Target, an Lcl C-terminal domain-containing protein from an uncultured bacterium: MFQKFITLCLALLPLTTFANTNLIWSDRLETKVSYYEAVETCEAYSEAGIENWRLPTIQELRASNVTIKDFYWSSTYLAGGTDMVWIFSGFDPHGKIAMRLEYQGIAVRCVTE

Starting design, a 63-residue minibinder: MTREELVEKILSDPRLREAIERFLKNGFFSPEEIELFLEVGKKSLSKAEILKAVRDAVEELRQ

Predicted structure:
């Protein structure tokens, strides 16, 4: 058939700088958690029978085009530093660098492919 | 400069120490603050060693 409803996932195809990923995003799941709690949140998350969720990368957060004011954990380590990861807010397009080991008041959203 | 010497410099230099204090208050570094630490140590230490010194300075002040 001419119009495949698969292509109606056009949000996946031609849109604003289609980040070359076919991602599904959760809502904000936690607001003030440590990195380890953030990872656990995504690993335990299930929505609509989908169970393979993870933290987004910094590149995925930057490409999301969502204006968000909270900082969110990413899975992206600062190059050369094993203890430091990028965090992202829509009001800070470059991001900041947090340390994984301590409690941080940083939010969580998860992605799945 | 050794990594231990960089930790001492971070804790004694007002600009560097202030960046650590902001981290303890806010929970993150800016990219500019990271670049500042890297600039101070890059002639003597690898990036990984410099960032470990930053971690050590955080731990020292957290006590």
């Amino acid at each position: 058939m001419f119009q495949k409803f698969i292509t109606l996932c056009l949000a996946l195809l031609p849109l604003t700088t289609f980040a070359n990923t076919n991602l599904i995003w959760s809502d904000r799941l936690e607001t003030k958690v440590s990195y380890y709690e953030a990872v656990e949140t995504c690993e335990a998350y299930s929505e609509a029978g989908i169970e393979n969720w993870r933290l987004p990368t910094i590149q995925e957060l930057r490409a999301s085009n969502v204006t968000i004011k909270d900082f969110y954990w990413s899975s992206t380590y600062l190059a050369g530093g094993t203890d430091m990861v990028w965090i992202f807010s829509g009001f800070d397009p470059h991001g900041k660098i947090a340390m994984r080991l301590e409690y941080q008041g940083i939010a969580v959203r998860c992605v799945t492919e | 400069m050794t990594r231990e010497e960089l930790v001492e410099k971070i804790l004694s230099d007002p600009r560097l120490r202030e960046a650590i204090e902001r981290f303890l208050k806010n929970g993150f570094f800016s990219p500019e603050e990271i670049e500042l630490f890297l600039e101070v140590g890059k002639k003597s230490l690898s990036k990984a060693e410099i960032l470990k010194a930053v971690r050590d300075a955080v731990e020292e002040l957290r006590q």

The site combines target strand residues, including Met84, Trp86, Lys96, Ile97 and Met99, with loops around Leu78 to Asp83 and Glu102 to Gln104. The binder meets it with helices 2, 3 and 4 and a loop spanning positions 27 to 30. Residues numbered above 63 belong to the target, and the others named here to the binder.

All structures and effects on binding come from computer prediction, not measurement. The current lead is the best design so far, initially the starting one.

## Round 1

Do G27R and L51Y affect predicted binding?

Result: They seem to, and it weakens sharply. Loop residue Gly27 grazes the target's Ala98 and Gln104, while Leu51 in helix 4 rests on Leu78 and Met84. With both enlarged, no reliable pose emerges, so neither edit can be singled out.

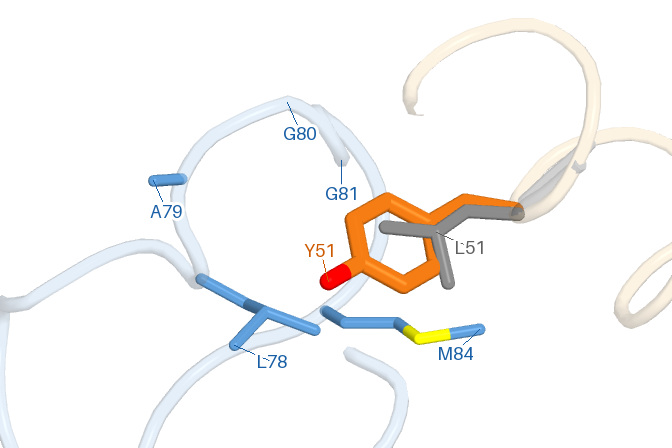
L51Y overlaid on the earlier pose near Leu78 and Met84, with the old side chain gray, the new one orange and target residues blue. These views use one predicted model apiece and draw its polar contacts as dashes; some don't hold up in repeat predictions, and the text doesn't count them.

## Round 2

Do F29L and I34H leave predicted binding better or worse than the current lead's?

Result: Far worse, with no dependable pose. Loop residue Phe29 hydrogen-bonds backbone to backbone with the target's Ile97, and Ile34 in helix 3 contacts Leu78 and Ile97. Polar histidine may suit that greasy patch poorly.

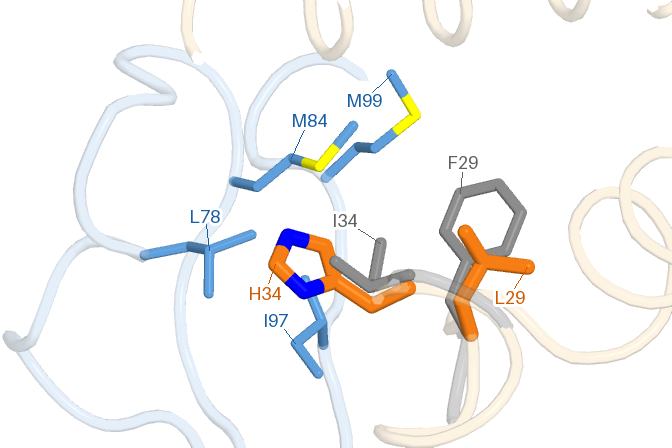
I34H and F29L overlaid on the earlier pose, beside Leu78, Met84, Ile97 and Met99.

## Round 3

After F28T, I34M and L51Y, does predicted binding go down?

Result: Yes, steeply. The edits remove the loop's Phe28 ring from the target's Phe71, Ile87 and Lys96 and alter both side chains touching Leu78. The variant cannot be placed confidently, leaving the cause open.

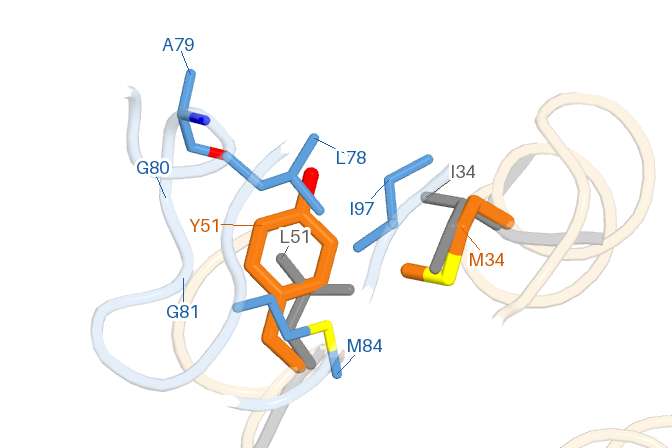
L51Y and I34M overlaid on the earlier pose, near Leu78, Met84 and Ile97.

## Round 4

Do G27E and F28T change predicted binding?

Result: Apparently so: it drops heavily, and no convincing pose remains. Threonine gives up the ring at position 28, while glutamate puts negative charge near the target's Glu102, which may repel it.

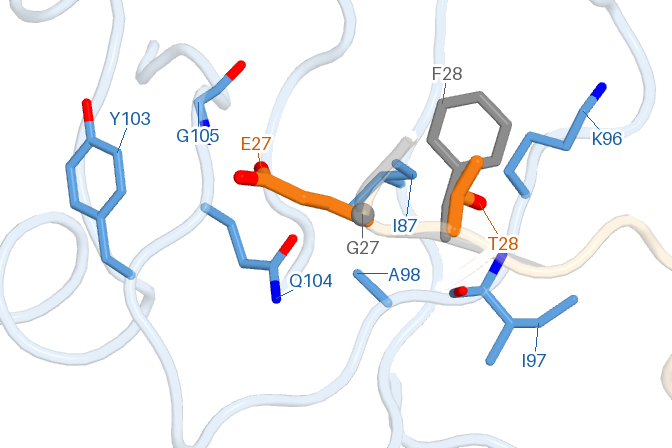
F28T and G27E overlaid on the earlier pose, near Ile87, Lys96 and Gln104.

## Round 5

Is predicted binding better or worse with F29R and L51Y?

Result: Much worse. Arginine brings charge beside the target's nonpolar Ile97, a possible mismatch, but without a trustworthy pose its effect cannot be separated from tyrosine's.

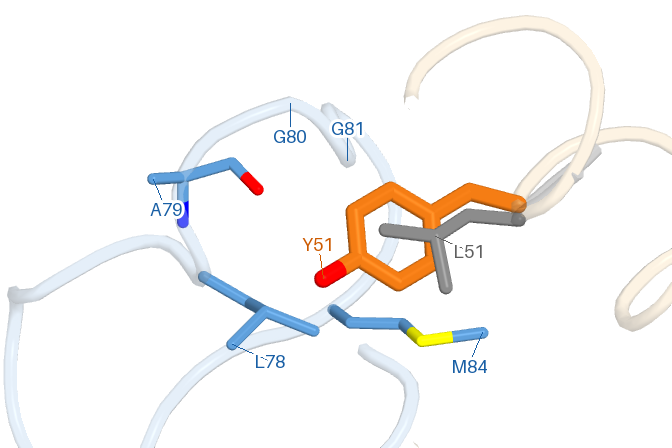
L51Y overlaid on the earlier pose, beside Leu78 to Gly81 and Met84.

## Round 6

Does predicted binding fall after F28Y and I34L?

Result: Yes, a long way. Tyr28 keeps phenylalanine's contacts with the target's Phe71, Ile87 and Lys96. Leu34 still touches Ile97 but loses Leu78. That gap may matter, though the added hydroxyl at position 28 could also contribute.

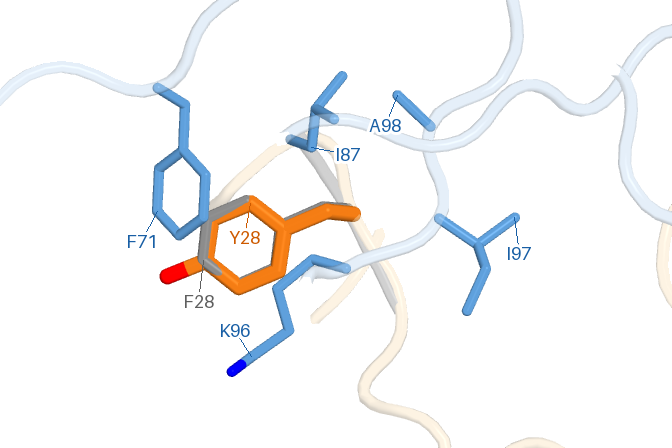
F28Y with Phe71, Ile87 and Lys96.

## Round 7

Do F28L and R62L affect predicted binding?

Result: They appear to weaken it greatly. Leucine replaces both the ring against the target's Phe71 and Ile87 and a helix 4 arginine that just reaches Glu102. No firm pose shows which matters more.

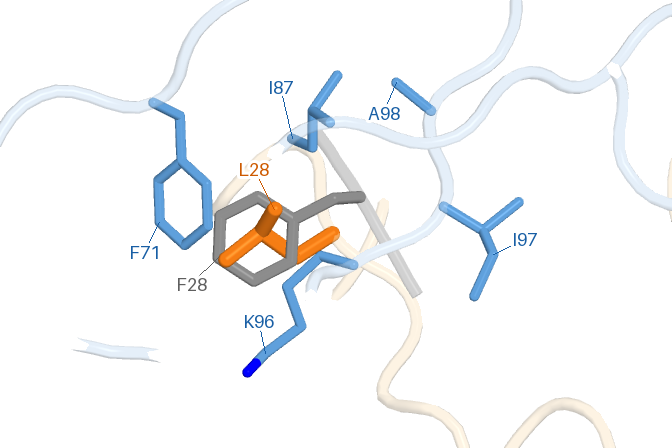
F28L overlaid on the earlier pose, near Phe71, Ile87 and Lys96.

## Round 8

Do A19I, G27R and F28T make predicted binding better or worse?

Result: Better, and all three enter the current lead. Where glycine hardly made contact, Arg27 forms a salt bridge with the target's Glu102, hydrogen-bonds to the Tyr103 backbone and lies against Gln104, which its own backbone also bonds to. Thr28 retains only Lys96, and Ser30 loses its packing there. Position 19 in helix 2 has no lasting target contact before or after.

The new polar contacts plausibly outweigh the lost ring. Yet G27R and F28T each appeared in losing variants, so the combination seems to matter.

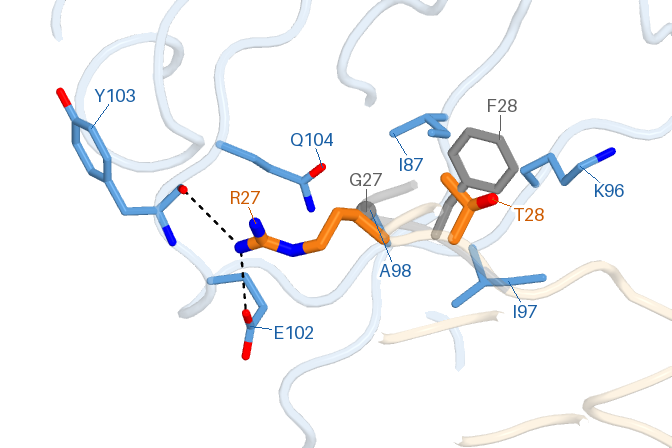
F28T and G27R with Lys96, Glu102, Tyr103 and Gln104.

## Round 9

After R27G, I34A and L51F, does predicted binding decline?

Result: Yes, severely. Gly27 keeps only the backbone bond to the target's Gln104. Ala34 leaves Ile97 and merely brushes Leu78, while Phe51 holds Leu78 and Met84 but loses Thr82. Shortening two contacting side chains probably costs both polar bonding and hydrophobic burial.

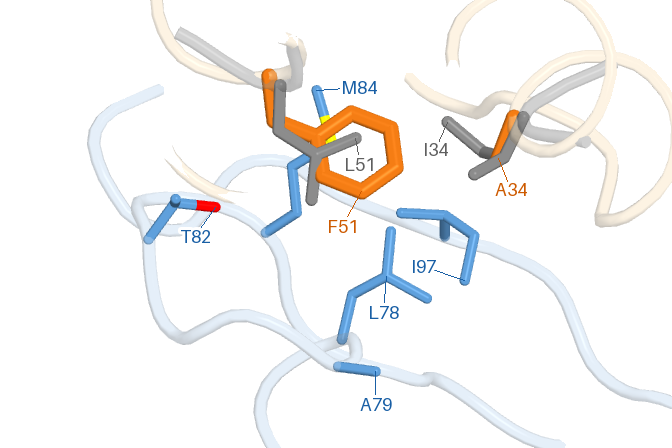
L51F and I34A with Leu78, Thr82, Met84 and Ile97.

## Round 10

Do F29Y and L51M alter predicted binding?

Result: It seems so: binding is far weaker, with no credible pose. In the current lead, Phe29 lies against the target's Met99, where a hydroxyl might be hard to bury. Leu51's fit against Leu78, Thr82 and Met84 is also at stake.

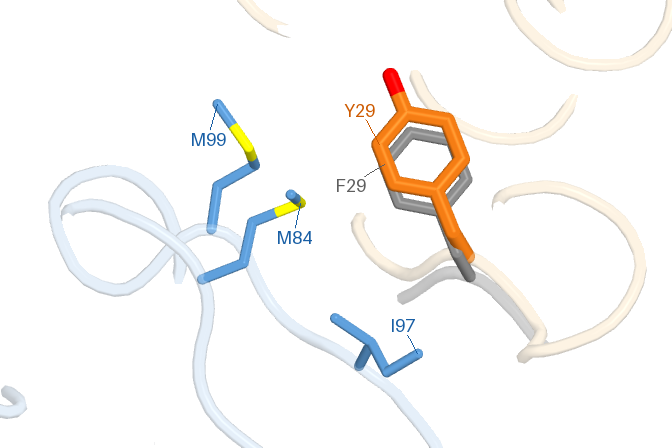
F29Y with Met84, Ile97 and Met99.

## Round 11

Is predicted binding better or worse with R22N and L51Y?

Result: Better, and both edits are kept. Tyr51 preserves leucine's contacts with the target's Leu78 and Met84, trades Thr82 for Gly80 and Gly81, and hydrogen-bonds to the Ala79 backbone. A hydroxyl-tipped ring seems suited to a greasy patch edged by exposed backbone. Phe29 also gains Met84, and Lys47 gains Gly80.

Neither residue at position 22 in helix 2 steadily touches the target, although an indirect effect is possible. L51Y appeared in losing variants in rounds 1, 3 and 5, so any benefit likely depends on the surrounding sequence.

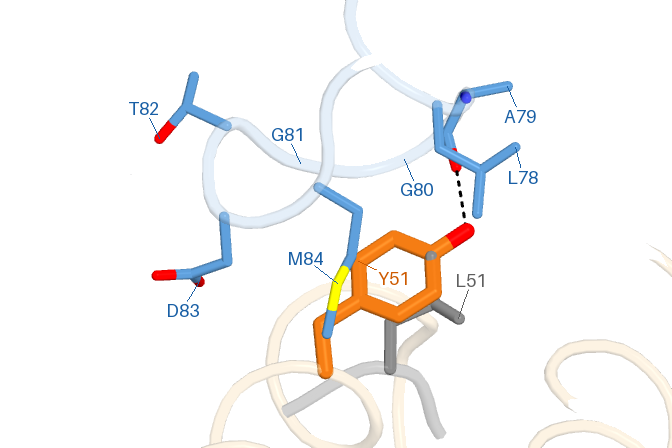
L51Y with the Leu78 to Met84 stretch.

## Round 12

Does predicted binding go down after R27W and K52R?

Result: Yes, drastically, and the pose becomes uncertain. Bulky, neutral tryptophan is probably a poor substitute for arginine beside the target's Glu102 and Tyr103. The helix 4 edit keeps a positive charge where Lys52 skims Asp83, making it the less obvious suspect.

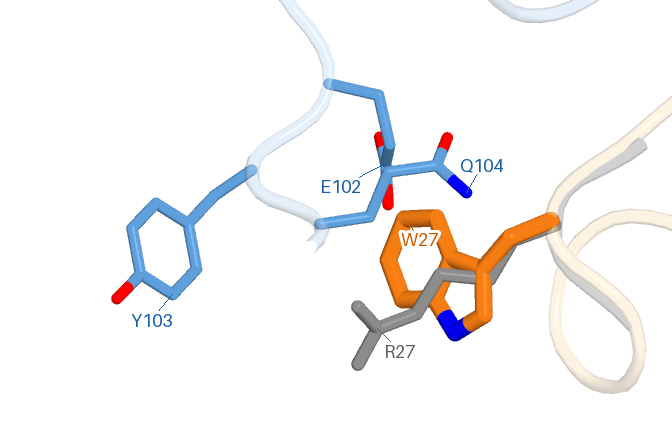
R27W overlaid on the earlier pose, beside Glu102, Tyr103 and Gln104.

## Round 13

Do R27K and E59K affect predicted binding?

Result: They don't appear to, so the current lead stays. Lys27 loses the bond to the target's Tyr103 but forms a salt bridge with Glu102 and keeps the Gln104 contacts. In helix 4, E59K removes a negative charge near Glu102 without making a steady contact, and Ser30 regains Lys96. Gains and losses may cancel.

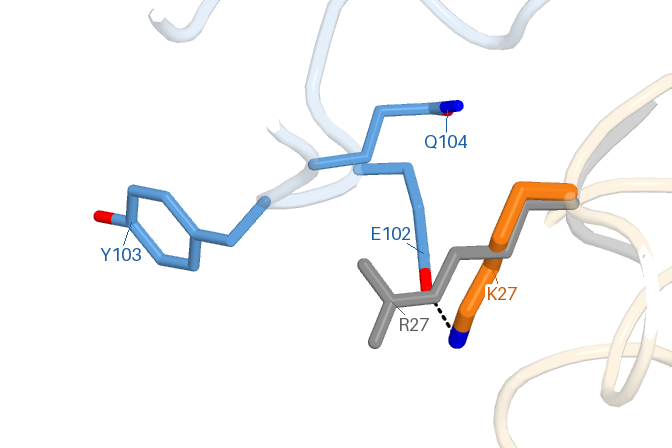
R27K with Glu102, Tyr103 and Gln104.

## Round 14

Do F29Y, Y51E and V58T leave predicted binding better or worse?

Result: Far worse, with no reliable placement. Each edit adds polarity against nonpolar target residues: position 29 at Met84 and Met99, 51 at Leu78 and Met84, and 58 in helix 4 at Met99. Burying those groups is probably costly.

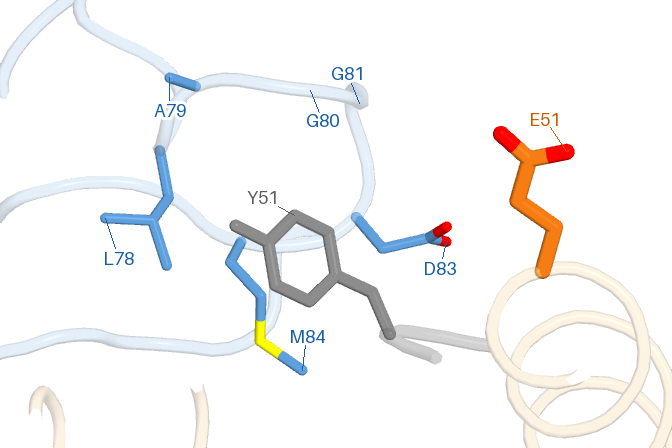
Y51E overlaid on the earlier pose, near Leu78, Ala79 and Met84.

## Round 15

After F23M and R62L, does predicted binding drop?

Result: Yes, sharply. Phe23 in helix 2 rests on the target's Met99 and Glu102, and Arg62 now forms a salt bridge with Glu102. Losing the ring or the charge could explain why no clear pose survives.

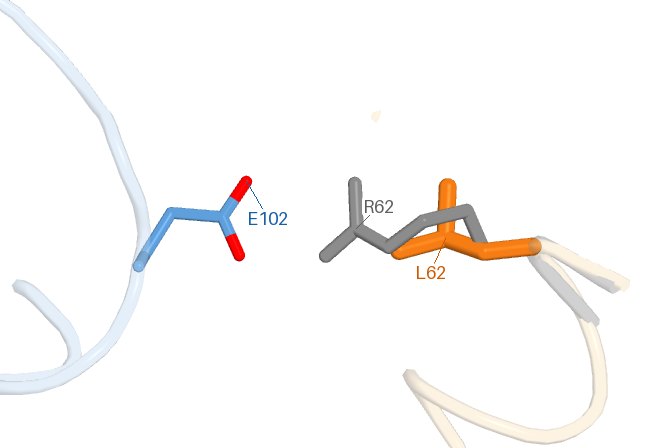
R62L overlaid on the earlier pose, beside Glu102.

## Round 16

Do N26E and I34M change predicted binding?

Result: They seem to improve it, and both join the current lead. Met34 keeps isoleucine's contacts with the target's Leu78 and Ile97 and also reaches Met84. Its longer, flexible chain may fill this patch better here, though it was part of round 3's losing combination. Position 26 in helix 2 stays without steady target contact, and its contribution is unresolved.

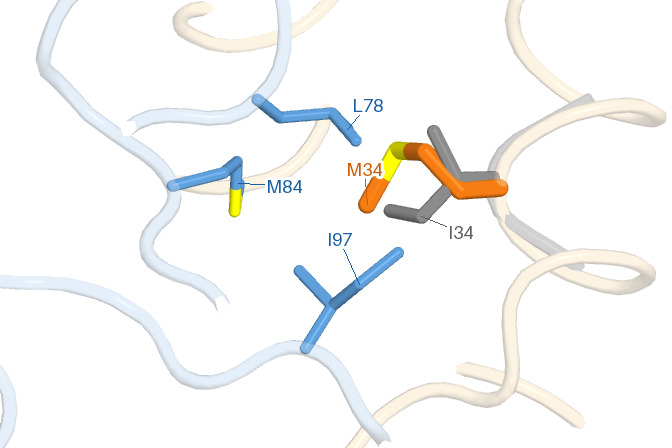
I34M with Leu78, Met84 and Ile97.

## Round 17

Is predicted binding better or worse with M34V and Y51F?

Result: Much worse. Val34 falls short of the target's Met84, and Phe51, lacking the hydroxyl, loses the Ala79 bond and the Gly81 contact. Elsewhere, Arg27's packing on Glu102, Val58's on Met99 and the Lys52 salt bridge to Asp83 disappear. Small trims seem to loosen the wider interface.

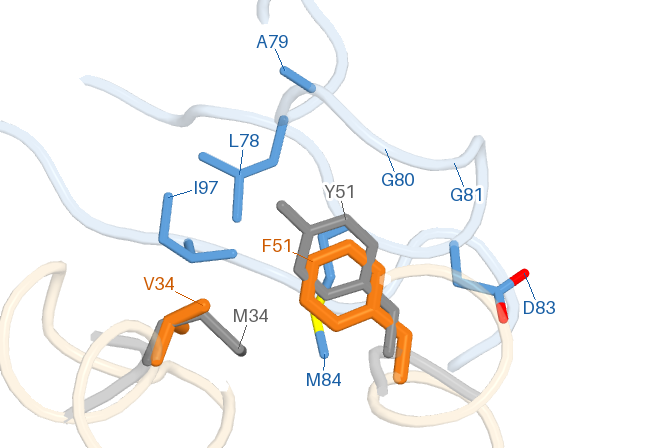
Y51F and M34V with Leu78, Ala79, Met84 and Ile97.

## Round 18

Does predicted binding fall after F29M, P31Y and E59R?

Result: Yes, heavily. Met29 keeps the backbone bond to the target's Ile97 but loses Met84 and Met99. Replacing proline in helix 3, Tyr31 adds His94 to the Trp86 contact, and Arg59 pairs with Asp83 where glutamate sat near Glu102. However, the binder shifts, with Phe23 moving off Glu102 and Arg27 losing its bonds to Glu102 and Tyr103. The new contacts apparently fail to compensate.

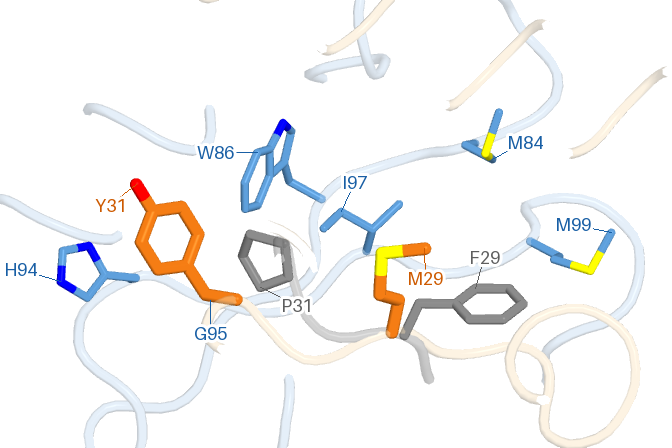
F29M and P31Y with Met84, Trp86, His94, Ile97 and Met99.

## Round 19

Do S30A, Y51H and R62N affect predicted binding?

Result: They seem to weaken it greatly, leaving no dependable pose. Ser30 only brushes the target's Lys96 and Ile97, so the likelier causes are histidine's shorter reach toward Ala79 and the loss of Arg62's charge beside Glu102.

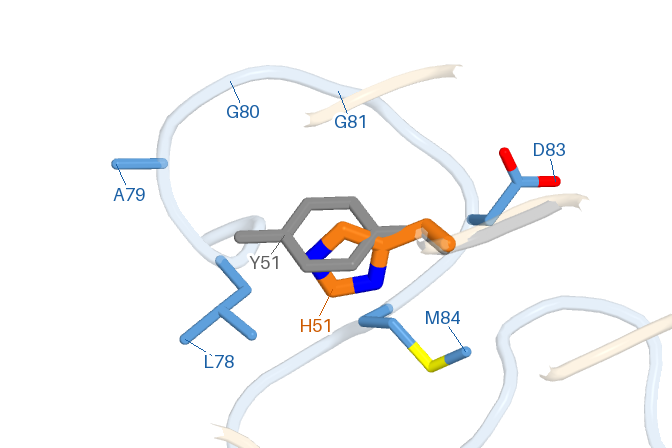
Y51H overlaid on the earlier pose, near Leu78, Ala79 and Met84.

## The best design and its lessons

The best design comes from round 16: MTREELVEKILSDPRLREIIENFLKERTFSPEEMELFLEVGKKSLSKAEIYKAVRDAVEELRQ

It carries A19I, R22N, N26E, G27R, F28T, I34M and L51Y. Its modelled interface is confident, and its predicted binding is far better than the starting design's.

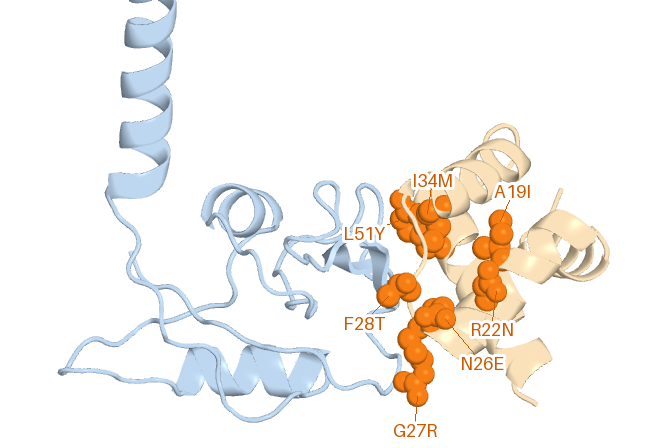
The whole final complex, with the target pale blue, the binder pale orange and side chains that differ from the start as orange spheres.

The predictions favor close hydrophobic cover over the target's Leu78, Met84, Ile97 and Met99, supplied by the binder's Phe23, Phe29, Met34, Tyr51, Val54 and Val58, with Pro31 against Trp86. They also favor hydrogen bonds to the target's backbone: Phe29 to Ile97, Tyr51 to Ala79 and Arg27 to Tyr103. Around this core, positive side chains suit the acidic residues, with Arg27 and Arg62 at Glu102, and Lys52 and Arg55 at Asp83. Lysine appears workable at 27 alongside E59K, and small threonine suffices at 28 in the improved designs.

The predictions argue against replacing Phe29 or Arg62, shortening or adding polarity at 34, putting acidic or bulky neutral residues at 27, and giving up Tyr51 once it is established. Because every round combines edits, these preferences are inferences, and a side chain's value can depend on what changes with it.